# Side-chain changes in a minibinder against an Alteribacter rhodanese-like domain-containing protein

Target sequence: MLEILLVLTAATIAGRFLYRRYMPLFRVSCVSMDTLMTKKDARILDIRDYQTVHTAPVEGAVNIPMPYMYRQYMEAGTEPVYLVASDMVDVHLAARFLKKRGIQVKGFSIKNSTYVCRQQTQEV

Starting minibinder, 81 residues: SLLIKLLEIIREAFEIVVEEFKEKIKEYIEAIKEILEEAKKNPDKSPEEVEEEIFQILGLAKDYFFDRFVDVFFELLLKAQ

The site on this rhodanese-like protein was largely helical. Target residues M66 to R71 presented mostly nonpolar and aromatic side chains, while a second stretch placed acidic D87 and D90 beside V89 and L93. The binder met this surface with helices 1 and 2. All structures and binding effects described here were computed rather than measured, and may be mistaken. Each candidate was made from, and compared with, the best design so far.

## K24Q/E30L

In binder helix 1, K24 formed a salt bridge with target D90, and E30 grazed target Y68. Predicted affinity fell with these changes. Q24 held no steady contact and L30 remained peripheral, so the lost charge pair was the likelier cause.

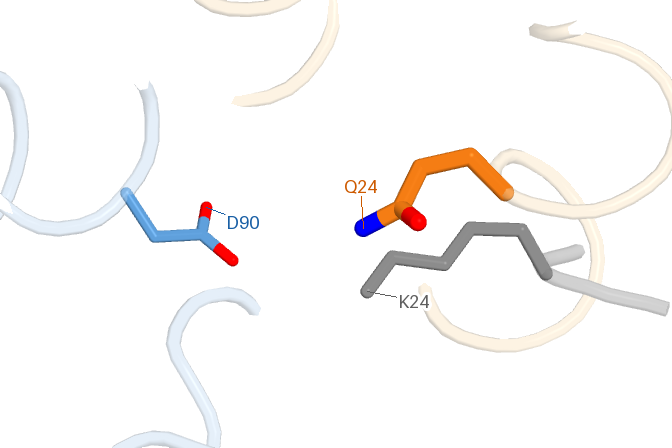
K24Q beside target D90, with the old side chain in gray, the new one in orange and the target in blue. Throughout, dashed lines are the polar contacts of just the one model drawn; the text follows the consensus of the predictions, so the two can differ.

## Q56L/Y64L

In helix 2, Q56 rested on target Y70, while Y64 hydrogen-bonded to target D87 and lay against V89, D90 and L93. The double leucine candidate was a far poorer predicted binder. It could not be placed reliably, so its contacts were unknown, although leucine cannot reproduce the tyrosine's hydrogen bond.

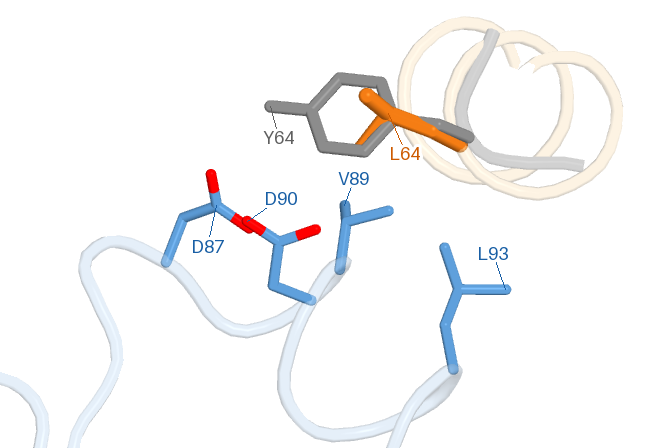
Y64L laid onto the earlier design's pose, with target D87, V89, D90 and L93.

## A31M/Y64Q

This candidate enlarged A31, which sat against target P67 and Y68, and replaced Y64, the partner of target D87, with glutamine. Predicted affinity fell sharply, and no dependable binding mode emerged. Crowding by methionine or loss of the aromatic ring could have been responsible.

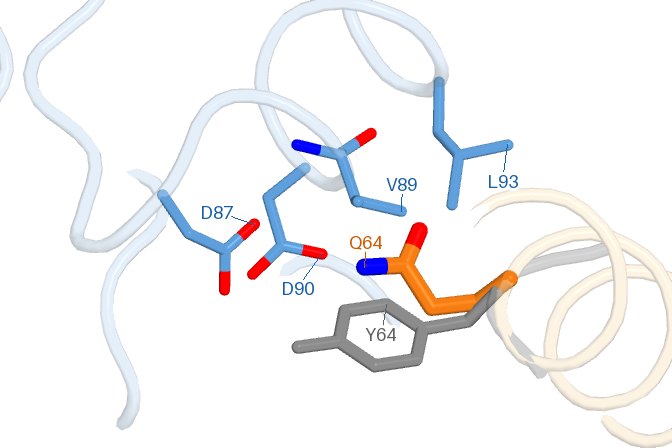
Y64Q superimposed on the earlier pose, among target D87, V89, D90 and L93.

## Y28H/L60I

Binder Y28 in helix 1 touched target P67, and L60 in helix 2 touched target M66. Changing both left predicted affinity about level, and the starting design was retained. H28 and I60 kept the same partners, and binder I57 settled against target P67, suggesting that similar packing was enough.

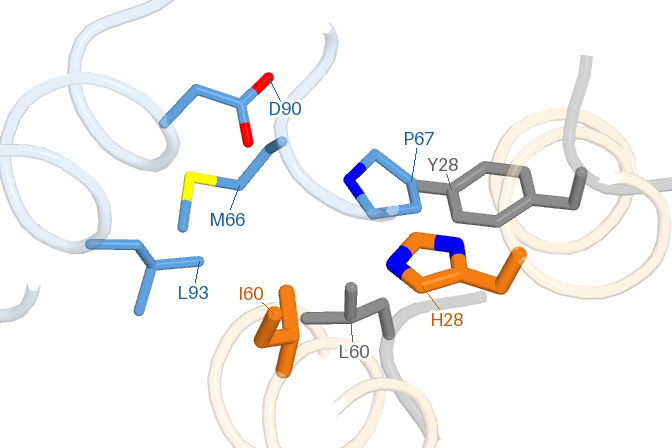
L60I and Y28H with target M66, P67, D90 and L93.

## Y28L/I57D

Both replaced residues bordered target P67, Y28 closely and I57 only marginally. The result was a poorer predicted binder. It adopted a different pose, in which D57 hydrogen-bonded to target H92 and paired with R96, while L28 merely brushed target V89. The new polar contacts apparently did not make up for the original arrangement.

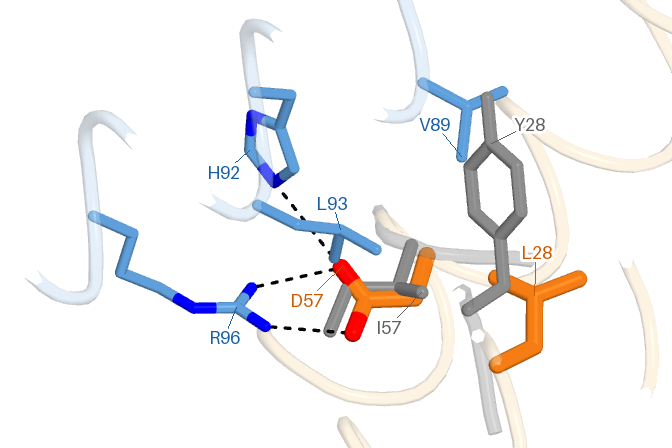
I57D and Y28L near target V89, H92, L93 and R96, with the old binder laid onto the new pose.

## E53S/I57Y

In helix 2, E53 lightly touched target Y70 and R71, as I57 did target P67. Predicted affinity fell steeply when they were replaced. No reliable pose was found, leaving the cause open; removing an acid near target R71 and adding a bulky ring were both plausible factors.

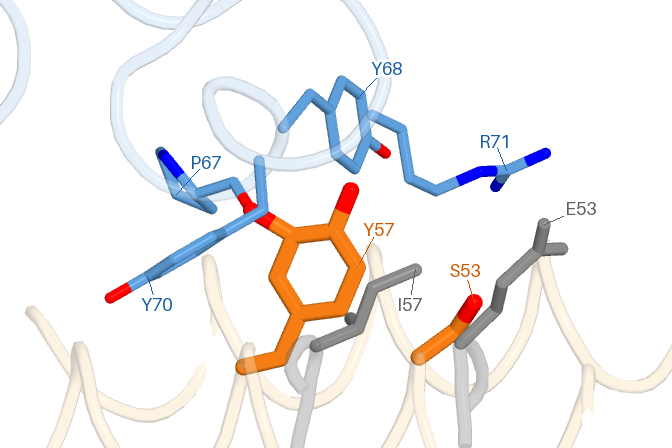
I57Y and E53S with target P67, Y68, Y70 and R71.

## K24H/D67S

Binder K24 paired with target D90, whereas D67 in helix 2 skimmed target V89, H92 and L93. This candidate was a poorer predicted binder. S67 lay against target V89, but H24 scarcely reached D90. Histidine is mostly uncharged, so, as with glutamine, the missing salt bridge probably mattered.

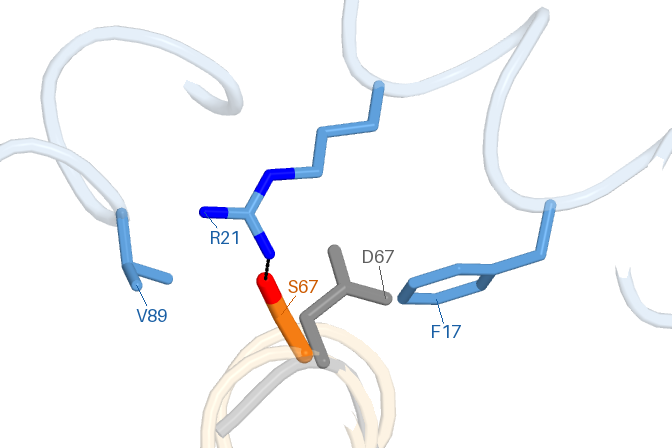
D67S near target F17, R21 and V89, with the old binder laid onto the new pose.

## E27P/L60F

E27 in helix 1 lay against the like-charged target D49, and L60 contacted target M66. Predicted affinity rose, and both changes were carried forward. F60 reached target M66, M69, Y70 and F97, while P27 touched D49 without a charge. Binder E52 and D63 also gained contacts with target Y70 and L93, respectively. Fuller hydrophobic packing and relief of repulsion may both have contributed.

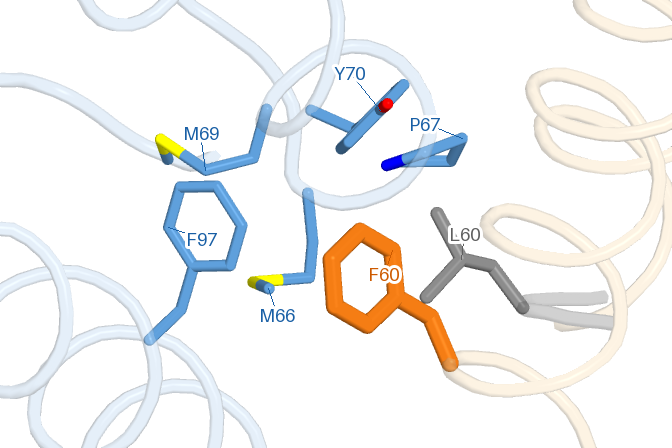
L60F among target M66, P67, M69, Y70 and F97.

## F60A/Y64H

These changes shrank F60, in the target's hydrophobic patch around M66, and Y64, bonded to target D87. A large fall in predicted affinity followed. A60 only grazed target L93; H64 retained V89 and L93 but hydrogen-bonded to D90 instead. Vacating the patch probably hurt, and losing the bond to D87 may have added to the cost.

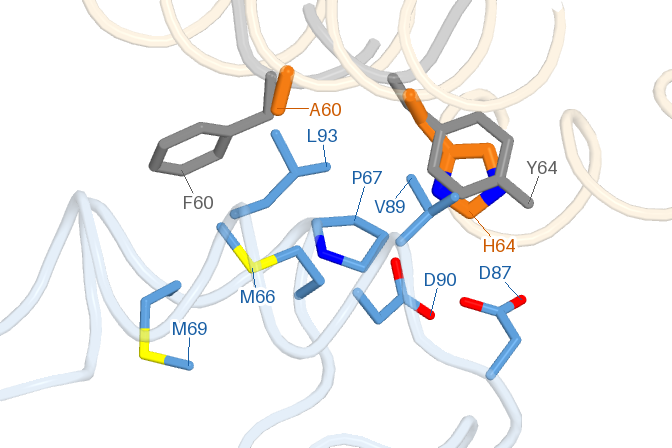
Y64H and F60A with target M66, M69, D87, V89, D90 and L93.

## E34F/D63R

E34 in helix 1 hydrogen-bonded to target Y68, and D63 in helix 2 touched target L93 and paired with R96. Predicted affinity was essentially unchanged, and neither change was kept. F34 made only glancing contacts, and R63 faced the like charge of target R96. A new salt bridge between binder E53 and target R71 may have offset these losses.

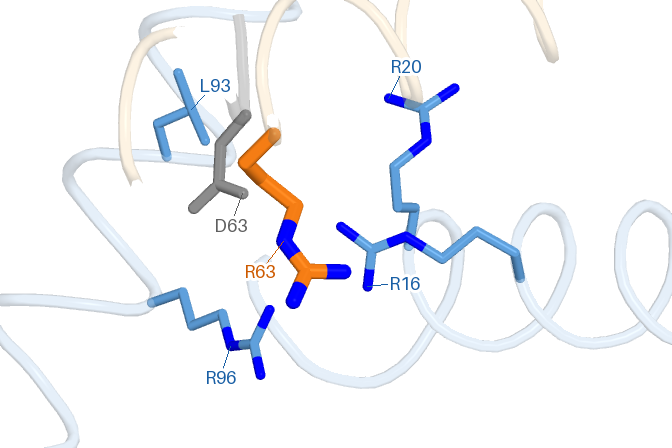
D63R with target R16, R20, L93 and R96.

## L3I/Y64L

Binder L3 had no steady target contact, whereas Y64 engaged target D87, V89, D90 and L93. The candidate proved a much poorer predicted binder. I3 touched target L6, and L64 kept V89 and L93 but lost both aspartates. Nonpolar packing alone therefore seemed insufficient at binder position 64.

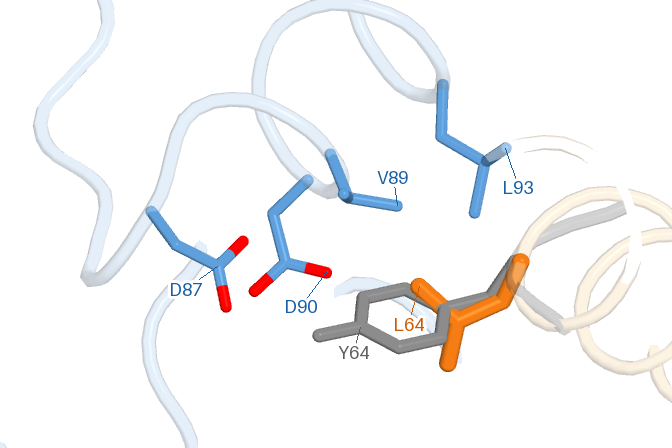
Y64L beside target D87, V89, D90 and L93.

## I57T/D67E

Binder I57 skirted target P67, and D67 now formed a salt bridge with target R20. The pair gave a better predicted binder, which became the best design so far. T57 remained marginal, but E67 paired with target R21 and R96 and lay against F17 and V89. Binder E53 also gained a salt bridge to target R71. Glutamate's longer reach was a plausible explanation, though it was not tested alone.

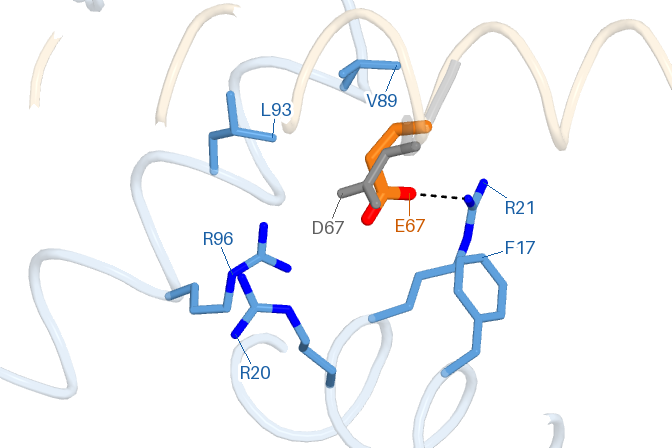
D67E among target F17, R20, R21, V89, L93 and R96.

## I35D/F60L

I35 in helix 1 leaned on target R71, and F60 spanned target M66, M69, Y70 and F97. Predicted affinity fell. D35 formed a salt bridge with R71 while binder E53 lost its own, and L60 retained only target M66. The candidate apparently traded one charge pair for another while giving up packing.

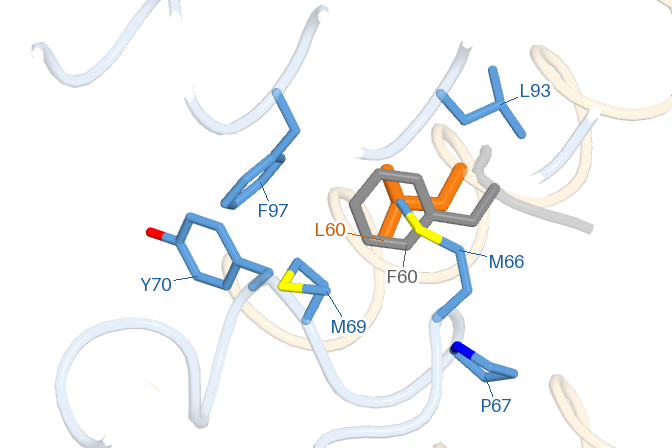
F60L with target M66, M69, Y70 and F97.

## E53W/Q56L

Binder E53 and Q56 both contacted target Y70, and E53 also paired with target R71. Replacing them made a far poorer predicted binder. W53 rested on R71 without a salt bridge, and L56 stayed on Y70, suggesting that hydrophobic bulk could not stand in for these polar side chains.

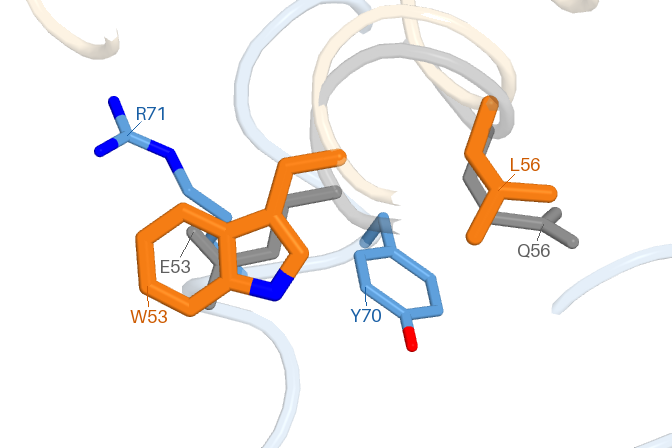
E53W and Q56L beside target Y70 and R71.

## E30P/E34D

In helix 1, E30 brushed target Y68 and E34 hydrogen-bonded to it. Predicted affinity held roughly steady, so the changes were not adopted. P30 remained peripheral and D34 kept the hydrogen bond, which may explain the tolerance. Added links from binder K24 to target D87 and from the binder's A31 backbone to Y68 brought no evident gain.

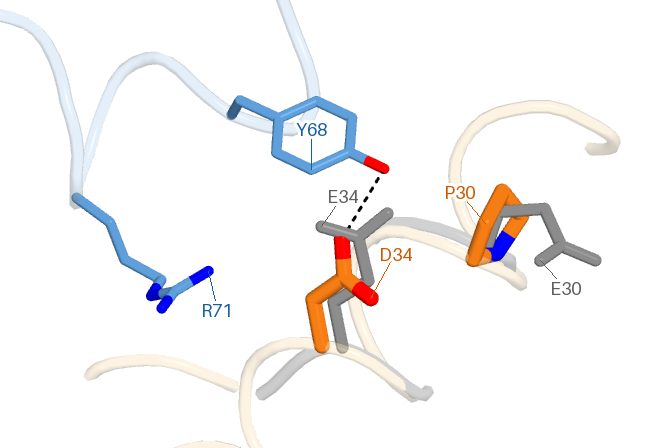
E34D and E30P with target Y68 and R71.

## E34K/E53R

Two binder charges were reversed: E34, bonded to target Y68, and E53, paired with target R71. Predicted affinity fell a long way. K34 still touched Y68 but lost the hydrogen bond, and R53 placed a positive charge next to R71. Repulsion in place of attraction was the likely reason.

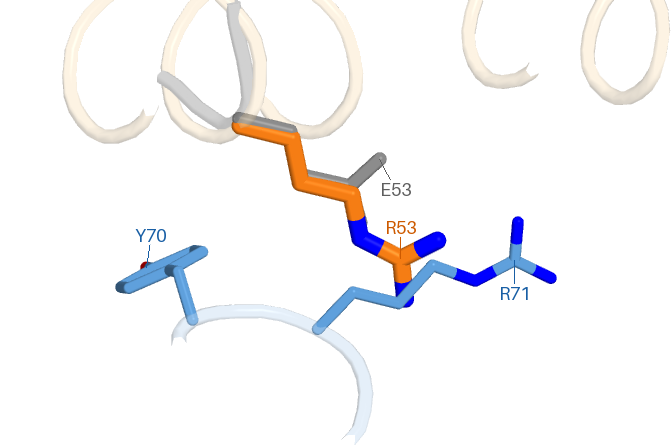
E53R next to target Y70 and R71.

## I35V/R68A

Binder I35 lay against target R71, and binder R68, in helix 2, against target V89. Shortening both produced a poorer predicted binder. V35 kept its partner, whereas A68 hardly reached V89, so reduced packing was a possible cause.

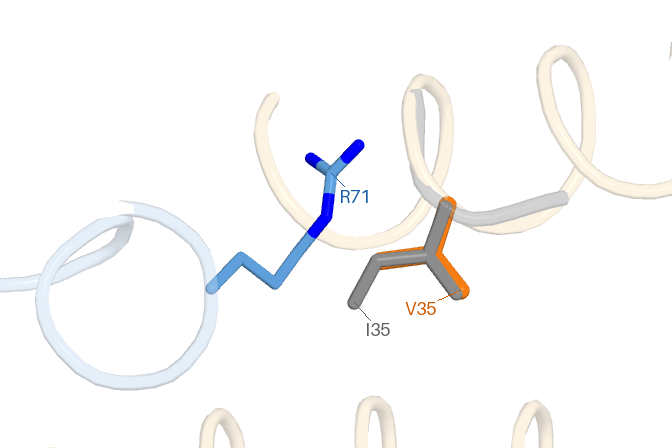
I35V beside target R71.

## F60M/F66T

Binder F60 occupied the patch around target M66, while binder F66, further along helix 2, contacted target F17. Predicted affinity fell. M60 kept the same partners as phenylalanine, but T66 had no steady contact, and binder R68 left target V89. Those losses could explain the result, though flexible methionine may also have fitted less well than a ring.

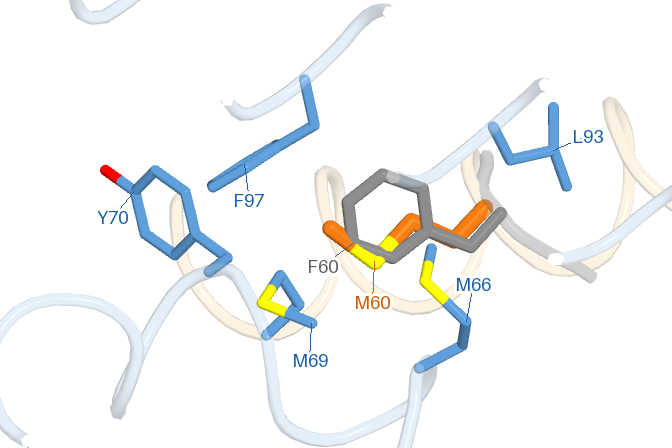
F60M among target M66, M69, Y70, L93 and F97.

## E27P/I57T/L60F/D67E

The best design overall combined E27P/L60F with I57T/D67E. It was a far better predicted binder than the start, and its interface was modelled with confidence.

Final sequence: SLLIKLLEIIREAFEIVVEEFKEKIKPYIEAIKEILEEAKKNPDKSPEEVEEEIFQTLGFAKDYFFERFVDVFFELLLKAQ

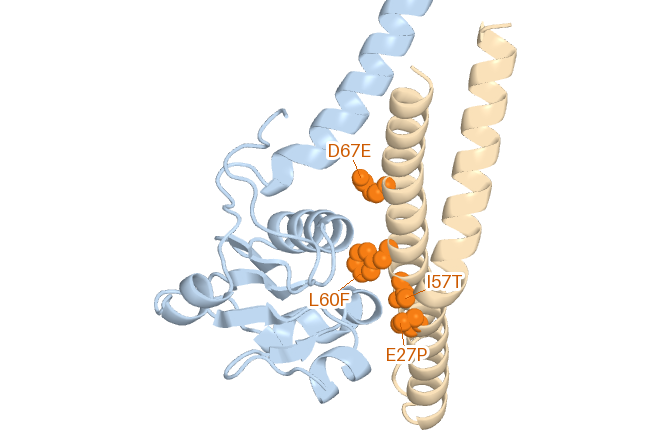
The whole final complex, with the target in pale blue, the binder in pale orange and side chains that differ from the start as orange spheres.

## What the predictions favored

Because changes came in pairs, preferences at single positions remain inferences. The predictions favored an interface carried mainly by binder helix 2, with phenylalanine at 60 against target M66, M69, Y70 and F97, and tyrosine at 64 covering target V89 and L93 while hydrogen-bonding to D87. Every candidate lacking that tyrosine was a far poorer predicted binder.

Around these rings, the predictions favored complementary charges: binder K24 opposite target D90, binder E53 opposite target R71, and binder E67 reaching target R21 and R96. Packing by binder I35, F66 and R68 appeared worth preserving, whereas binder positions 28, 30, 34 and 63 tolerated some substitutions. The changes to avoid were replacing Y64, shrinking F60, removing the positive charge at 24, and removing or reversing the negative charge at 53.